# Exploring a minibinder's interface with a DUF2935 protein

The surface this binder covers is helical. One stretch of the target supplies a run of acidic side chains, interspersed with aromatic and small hydrophobic ones, while a later stretch adds a patch that includes histidine, arginine and tyrosine. The target is a DUF2935 domain-containing protein from Bacillota, and its partner is a 68-residue minibinder.

Target sequence: MQFYYGEQMPLRILDEGEFWKHQEAEHTEVIRALVPNLEQRFVQALQEWEQELSRTQATFVQYIETAVRGGAYLQPAFYEQVLELVQFALQESEQFIMLLNQLGTESEALKHNPTAITVLNHIRRESEYFIGIARALLYSQ

Starting binder: QLSPKRQKMMEKFLELIDEEMPDSDEDDKQEMKDWLRRVFRHSPDFPGDDFELFLYIKIIIKIKLKKR

The predicted pose of the binder on its target:
């Protein structure tokens, strides 16, 4: 898959970031819905993560709106801001995966719920996919 | 470009959205359909992941329908 080409790349990575941060935020709700007896420490952690992931998604929306206004995506200074956002979003997803792994190893409620395990595995792969996209961009700089 | 299997799965969920959401909610229906199309467009094609993807989408649609 070709991710990078010149002037179009800022719009493409912003679209991916917005989508995957929206999805990661929804995944916190999916887990809580699938595991109604989830331990309270994990319920609270997922609720806090939902807020943080939603703020990041909203930031991507703001950057998309700025990017399309008058060709702003062509400006080098804007591109630097996009890279900073992608770096933050990458690190956020890495930390979110640490929570997902902690859920899979420490939650007795989740471990006894085969549907939740299946969905958790899928959710983790999606965050890993976004991390891969973000790394490919940032390491090519 | 979706595999034939992924295209069929997407079409089945699009039909489900049409069946489960009343015509009076047309804007919400189109928003959910657009979300579904984005999921299939962005989702990587992991080998052996079709059942997990199907289950995941079914659950999210169910949650989104409850929130209405």
């Amino acid at each position: 898959m070709q991710f990078y080409y010149g002037e179009q790349m800022p719009l493409r990575i912003l679209d991916e970031g917005e989508f995957w941060k929206h999805q990661e935020a929804e995944h916190t709700e999916v887990i809580r819905a699938l595991v109604p007896n989830l331990e309270q420490r994990f319920v609270q952690a997922l609720q806090e993560w939902e807020q943080e992931l939603s703020r990041t998604q909203a930031t991507f929306v703001q950057y998309i709106e700025t990017a399309v206004r008058g060709g702003a995506y062509l400006q080098p200074a804007f591109y630097e801001q996009v890279l900073e956002l992608v770096q933050f979003a990458l690190q956020e997803s890495e930390q979110f995966i640490m929570l997902l792994n902690q859920l899979g190893t420490e939650s007795e409620a989740l471990k006894h719920n085969p549907t939740a395990i299946t969905v958790l595995n899928h959710i983790r792969r999606e965050s890993e996919y976004f991390i891969g996209i973000a790394r490919a961009l940032l390491y090519s700089q | 470009q979706l595999s034939p299997k992924r295209q069929k799965m997407m079409e089945k969920f699009l039909e489900l959205i049409d069946e489960e959401m009343p015509d009076s909610d047309e804007d919400d229906k189109q928003e959910m359909k657009d979300w579904l199309r984005r999921v299939f467009r962005h989702s990587p094609d992991f080998p052996g992941d079709d059942f997990e993807l199907f289950l995941y989408i079914k659950i999210i649609i169910k949650i989104k329908l409850k929130k209405r």

Every structure here, and every gain, loss or tie, is computed rather than measured. Each mutant is built on the running best and compared with it, beginning with the starting binder. All substitutions are in the binder.

## E52→M and I63→E

What happens when helix 3 loses a negative charge through E52→M and gains one through I63→E?

Result: The mutant is predicted to bind far worse, and the starting binder stays. Originally, E52 lies against the target's T118 and H122 and forms a salt bridge with its R125, while I63 rests on its V30 and A33. The mutant cannot be placed reliably, so its contacts are unknown. Losing the salt bridge or putting a charge beside hydrophobic residues could each be responsible.

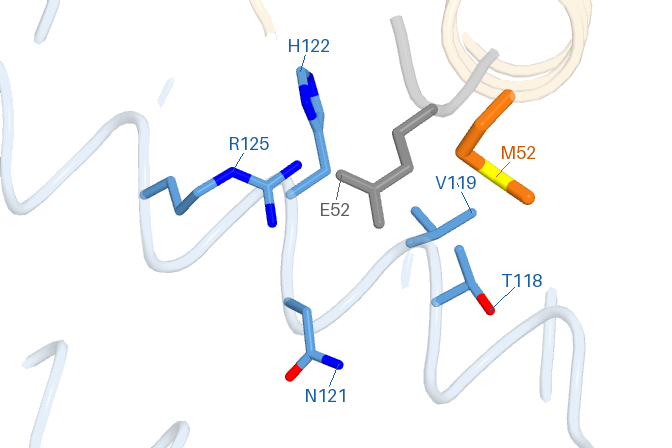
E52→M, with the old side chain in gray, the new one in orange, and target residues including T118, H122 and R125 in blue. Dashes in these pictures mark polar contacts in a single prediction; only those that persist from model to model count as bonds in the text.

## G48→D

Does G48→D, which adds an acidic side chain to the loop between helices 2 and 3, make a difference?

Result: Predicted binding is about the same, so the substitution is not kept. The glycine has no stable contact with the target, and the aspartate only grazes the target's R125 despite their opposite charges.

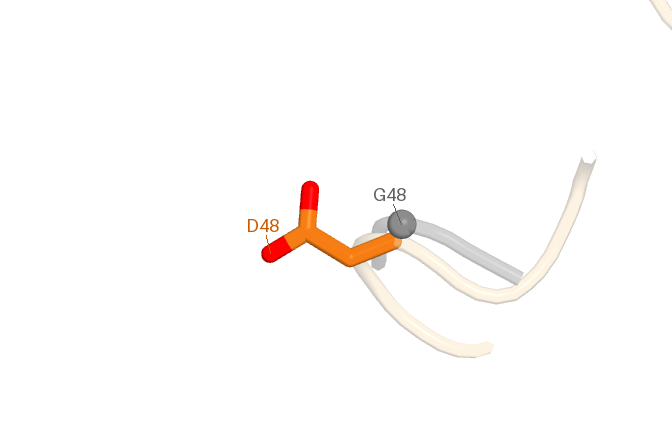
G48→D, with no target residue near enough to draw.

## P4→E

How does the binder respond to P4→E in helix 1?

Result: The mutant is predicted to bind about as well as the running best, which stands. Neither proline nor glutamate keeps in contact with the target here, which probably explains the tie.

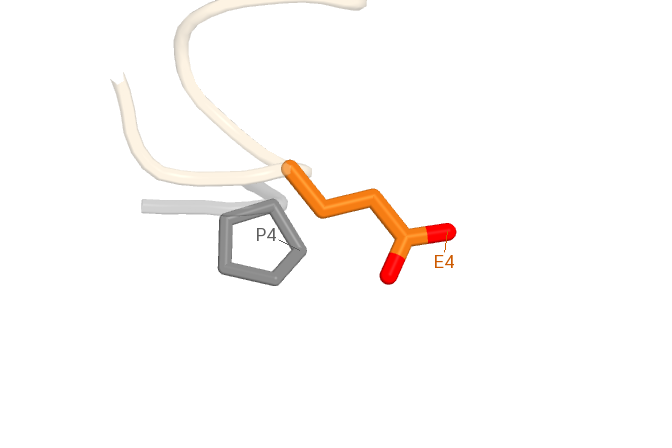
P4→E, with no target residue within drawing range.

## H42→F and I63→K

What comes of pairing H42→F in helix 2 with I63→K in helix 3?

Result: This pair is predicted to bind far worse and is dropped. H42 hydrogen-bonds to the target's E16 and nestles against its F19 and W20. Phenylalanine cannot make that bond, and lysine brings a charge to where I63 meets the target's V30 and A33. No dependable model of the complex emerges. Both charged replacements at 63 accompany large losses, although neither is tested alone.

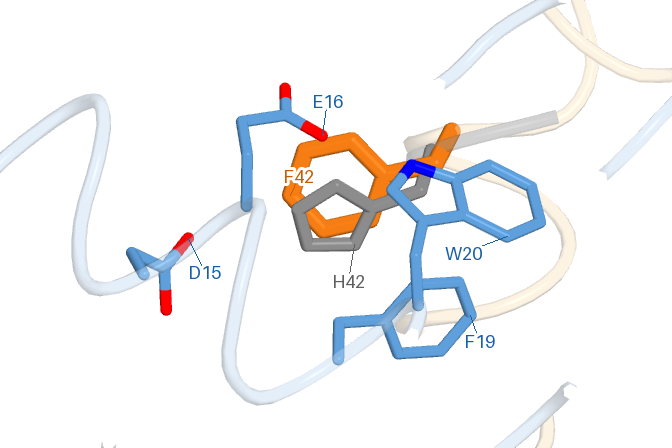
H42→F, laid onto the earlier design's pose, beside target residues D15, E16, F19 and W20.

## Y56→H

What does a smaller polar ring, Y56→H, do in helix 3?

Result: There is little change in predicted binding, and tyrosine stays. Y56 hydrogen-bonds to the target's Q23, H27 and E126. Histidine keeps the bond to H27 and still leans on the target's H27 and H122, which suggests that the full hydrogen-bond network is not essential.

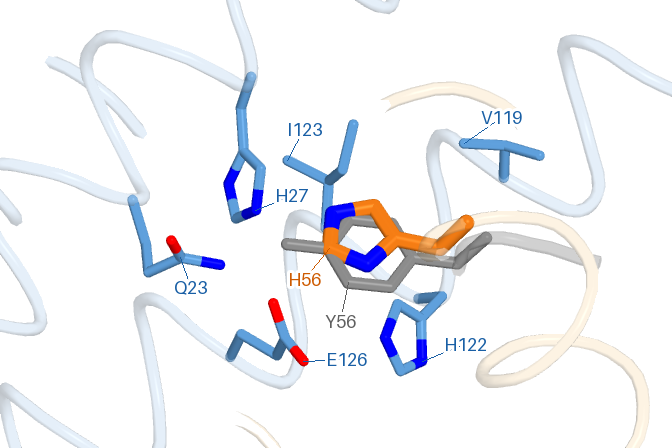
Y56→H among target residues including Q23, H27, H122 and E126.

## I60→V

Does removing a single carbon from helix 3, through I60→V, matter?

Result: The mutant is predicted to bind better and becomes the running best. Isoleucine sits against the target's V30, whereas valine hardly reaches it. Elsewhere, binder P47 settles onto target Y129, and binder V39 eases away from target F19. The shorter side chain may let the binder seat differently, but the contacts do not clearly explain the gain.

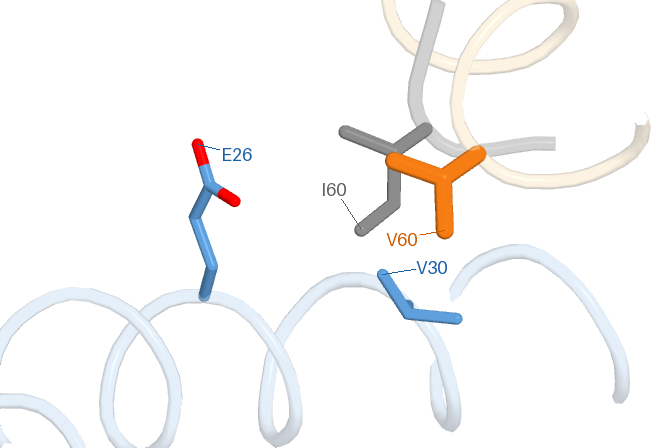
I60→V next to target residues E26 and V30.

## V39→Y and G48→D

With V60 in place, what follows from combining V39→Y in helix 2 with G48→D in the loop?

Result: The combination is predicted to bind better, and both substitutions join the running best. V39 only brushes the target's F19 and Q23. The longer tyrosine presses against its F19 and E126 and hydrogen-bonds to its H122 and E126. D48 now also hydrogen-bonds to target H122 and forms a salt bridge with target R125.

The earlier tie for G48→D might point to the tyrosine, but the background has changed and the aspartate is more engaged here, so neither can take sole credit.

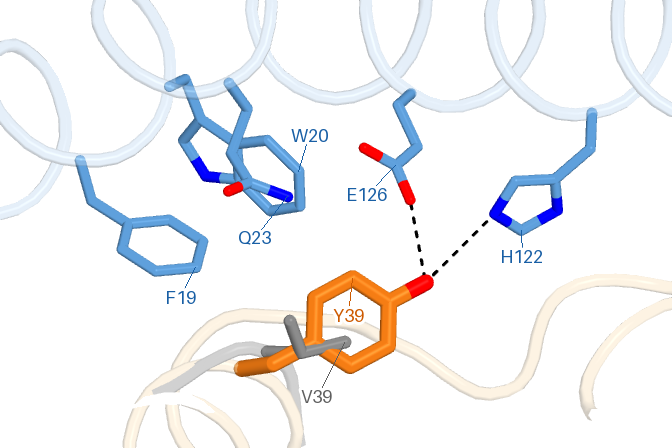
V39→Y with target residues F19, W20, Q23, H122 and E126.

## H42→K and P47→W

How do H42→K in helix 2 and a bulkier loop residue, P47→W, fare together?

Result: The mutant is predicted to bind worse and is set aside. Lysine replaces histidine's hydrogen bonds to the target's D15 and E16 with salt bridges, keeping contact with its F19 but losing W20. Tryptophan lies on target H122 whereas proline lies on target R125, and binder Y39 loses its bond to H122. Either disturbance could outweigh the new charge pairing.

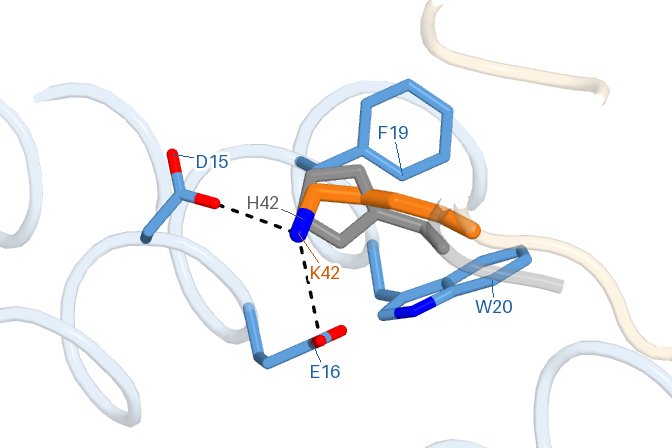
H42→K facing target residues D15, E16, F19 and W20.

## K64→E

What is the effect of reversing a charge in helix 3 with K64→E?

Result: Predicted binding gets worse, so lysine stays. K64 forms a salt bridge with the target's E26, and glutamate puts a negative charge beside that same acid. Contacts also shift around the binder's loop, but exchanging attraction for repulsion is the simplest reading.

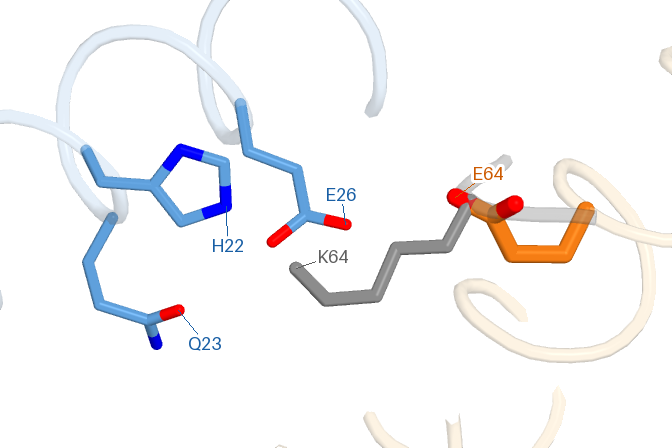
K64→E near target residues H22, Q23 and E26.

## Y56→F and K64→M

What if helix 3 becomes less polar, through Y56→F and K64→M?

Result: This version is predicted to bind worse, leaving the running best unchanged. Phenylalanine preserves the ring's packing and adds the target's I123, but gives up the hydrogen bonds to its Q23, H27 and E126. Methionine loses the salt bridge to target E26 and scarcely meets it. That fits a preference for positive charge at 64, though the missing hydroxyl at 56 may contribute too.

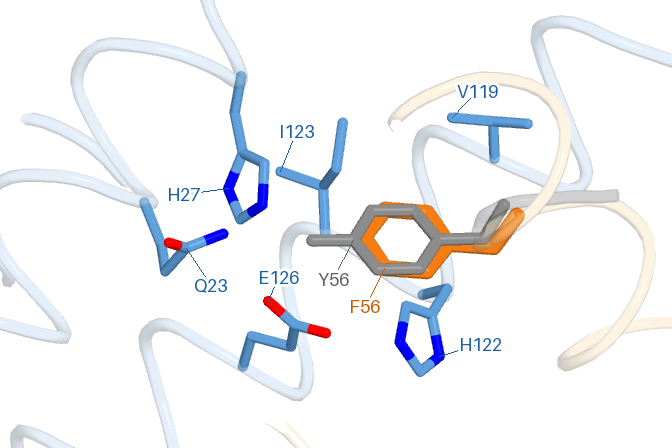
Y56→F surrounded by target residues including Q23, H27, I123 and E126.

## P22→E and E52→D

Where do P22→E, in a loop, and E52→D, a shorter acid in helix 3, leave the binder?

Result: Predicted binding is essentially level, and neither substitution is carried forward. Position 22 has no lasting target contact in either form. At 52, both acids rest against the target's T118, so the extra length of glutamate appears to matter little.

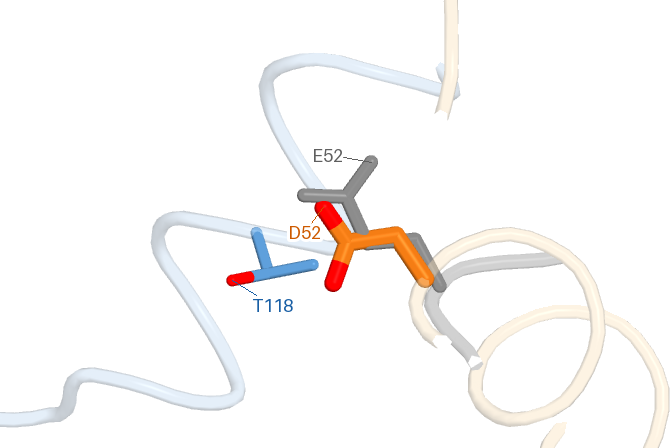
E52→D beside target residue T118.

## R38→E

How does helix 2 take a switch from base to acid, R38→E?

Result: With glutamate, the binder is predicted to bind worse, so arginine remains. R38 forms salt bridges with the target's D15 and E18 and lies along its F19. Glutamate retains only a glancing contact with F19, and binder H42 also loses its bond to target D15. This acidic patch seems to call for a positive partner.

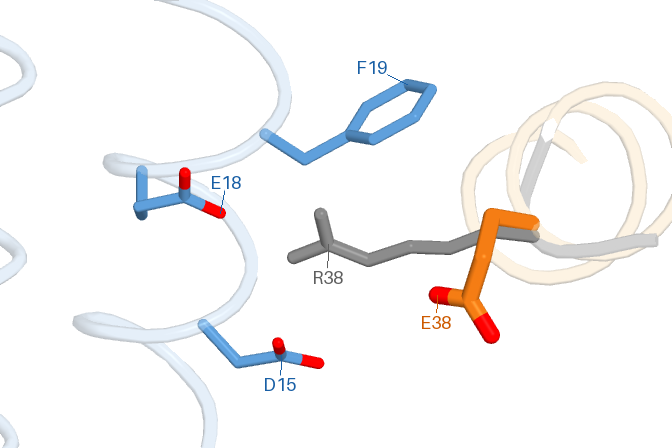
R38→E with target residues D15, E18 and F19.

## Y39→L and P44→Y

What happens when Y39→L removes an aromatic ring from helix 2 and P44→Y adds one to the loop?

Result: The pair is predicted to bind worse and is not kept. Leucine still meets the target's F19 but loses the packing on its E126 and the hydrogen bonds to its H122 and E126. P44 rests on target Y129, whereas the new tyrosine finds no stable partner. Both positions give something up, so the cause remains open.

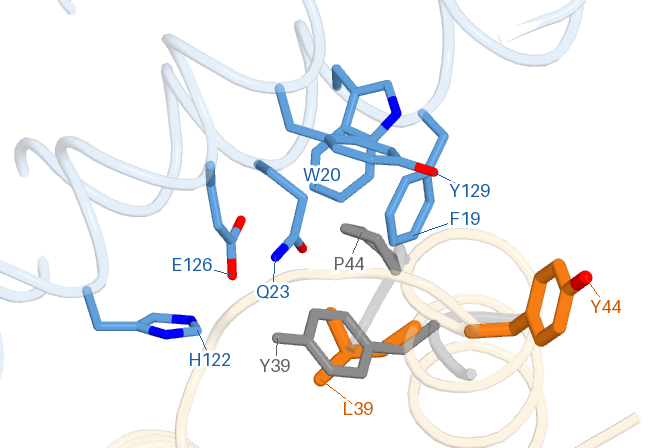
Y39→L and P44→Y with target residues including F19, H122, E126 and Y129.

## Y39→F and R41→A

What do Y39→F, which removes a hydroxyl, and R41→A, which removes a charge, do in helix 2?

Result: The mutant is predicted to bind about equally well, and the running best is retained. Phenylalanine stays against the target's F19 without tyrosine's hydrogen bonds, and alanine gives up the salt bridge to target D15. Those polar contacts therefore look dispensable, at least in this combination.

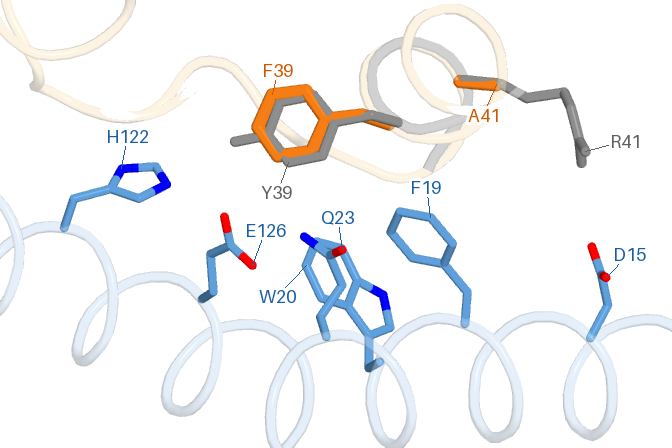
Y39→F and R41→A with target residues including D15, F19, H122 and E126.

## P44→E and K67→R

What follows from an acid in the loop, P44→E, and a different base in helix 3, K67→R?

Result: The pair is predicted to bind worse and is dropped. Arginine keeps lysine's salt bridge to target E29 and adds one to target E26. Glutamate only skims target Y129, where proline sits snugly, and binder P47 and D48 lose contacts with target R125 and H122, respectively. The loosened loop may outweigh the extra bridge.

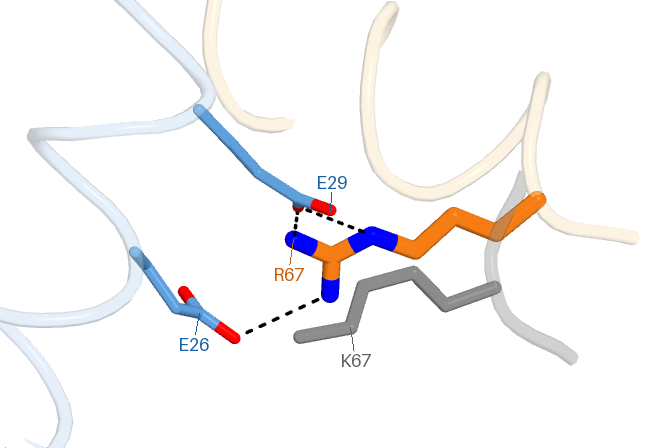
K67→R with target residues E26 and E29.

## Y39→A and R41→L

How does helix 2 respond to Y39→A and R41→L?

Result: Predicted binding is far worse, and both substitutions are discarded. Alanine barely reaches the target's F19, and leucine makes no lasting contact in place of the salt bridge to target D15. Because the mutant with Y39→F and R41→A tolerates losing that bridge, the missing ring at 39 is the likelier cause, although a penalty from leucine itself cannot be excluded.

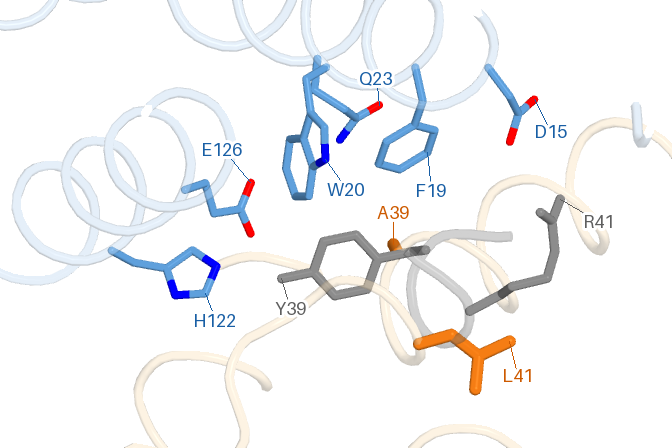
Y39→A and R41→L with target residues including D15, F19, H122 and E126.

## The final binder: V39→Y, G48→D and I60→V

The overall best carries these three substitutions and is predicted to bind far better than the starting binder, with a confidently modelled interface.

Final binder: QLSPKRQKMMEKFLELIDEEMPDSDEDDKQEMKDWLRRYFRHSPDFPDDDFELFLYIKIVIKIKLKKR

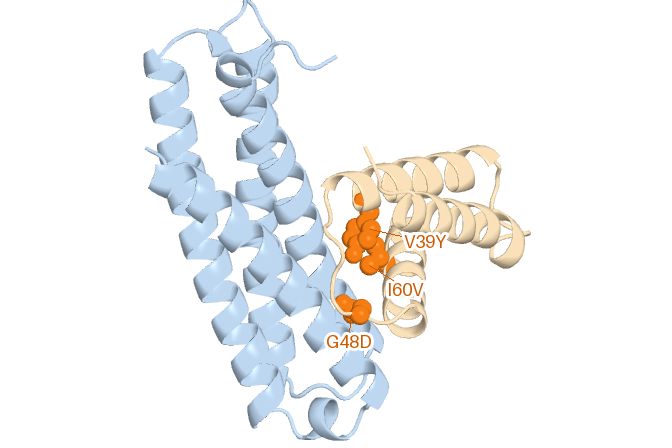
The final complex, with the target pale blue, the binder pale orange, and the side chains from V39→Y, G48→D and I60→V as orange spheres.

## What this target wants from a binder

On binder helix 2, the predictions favor an aromatic ring at 39 against target F19, a positive charge at 38 facing target D15 and E18, and probably histidine at 42 beside target E16 and W20. In the loop, they lean toward proline at 44 on target Y129 and aspartate at 48 near target H122 and R125, though that evidence comes from paired substitutions.

On helix 3, they favor a polar ring at 56 by target H27, valine over isoleucine at 60, a hydrophobic side chain at 63 against target V30, and lysine at 64 opposite target E26. They argue against acids at 38 or 64 and, less directly, against a small side chain at 39 or either charge at 63.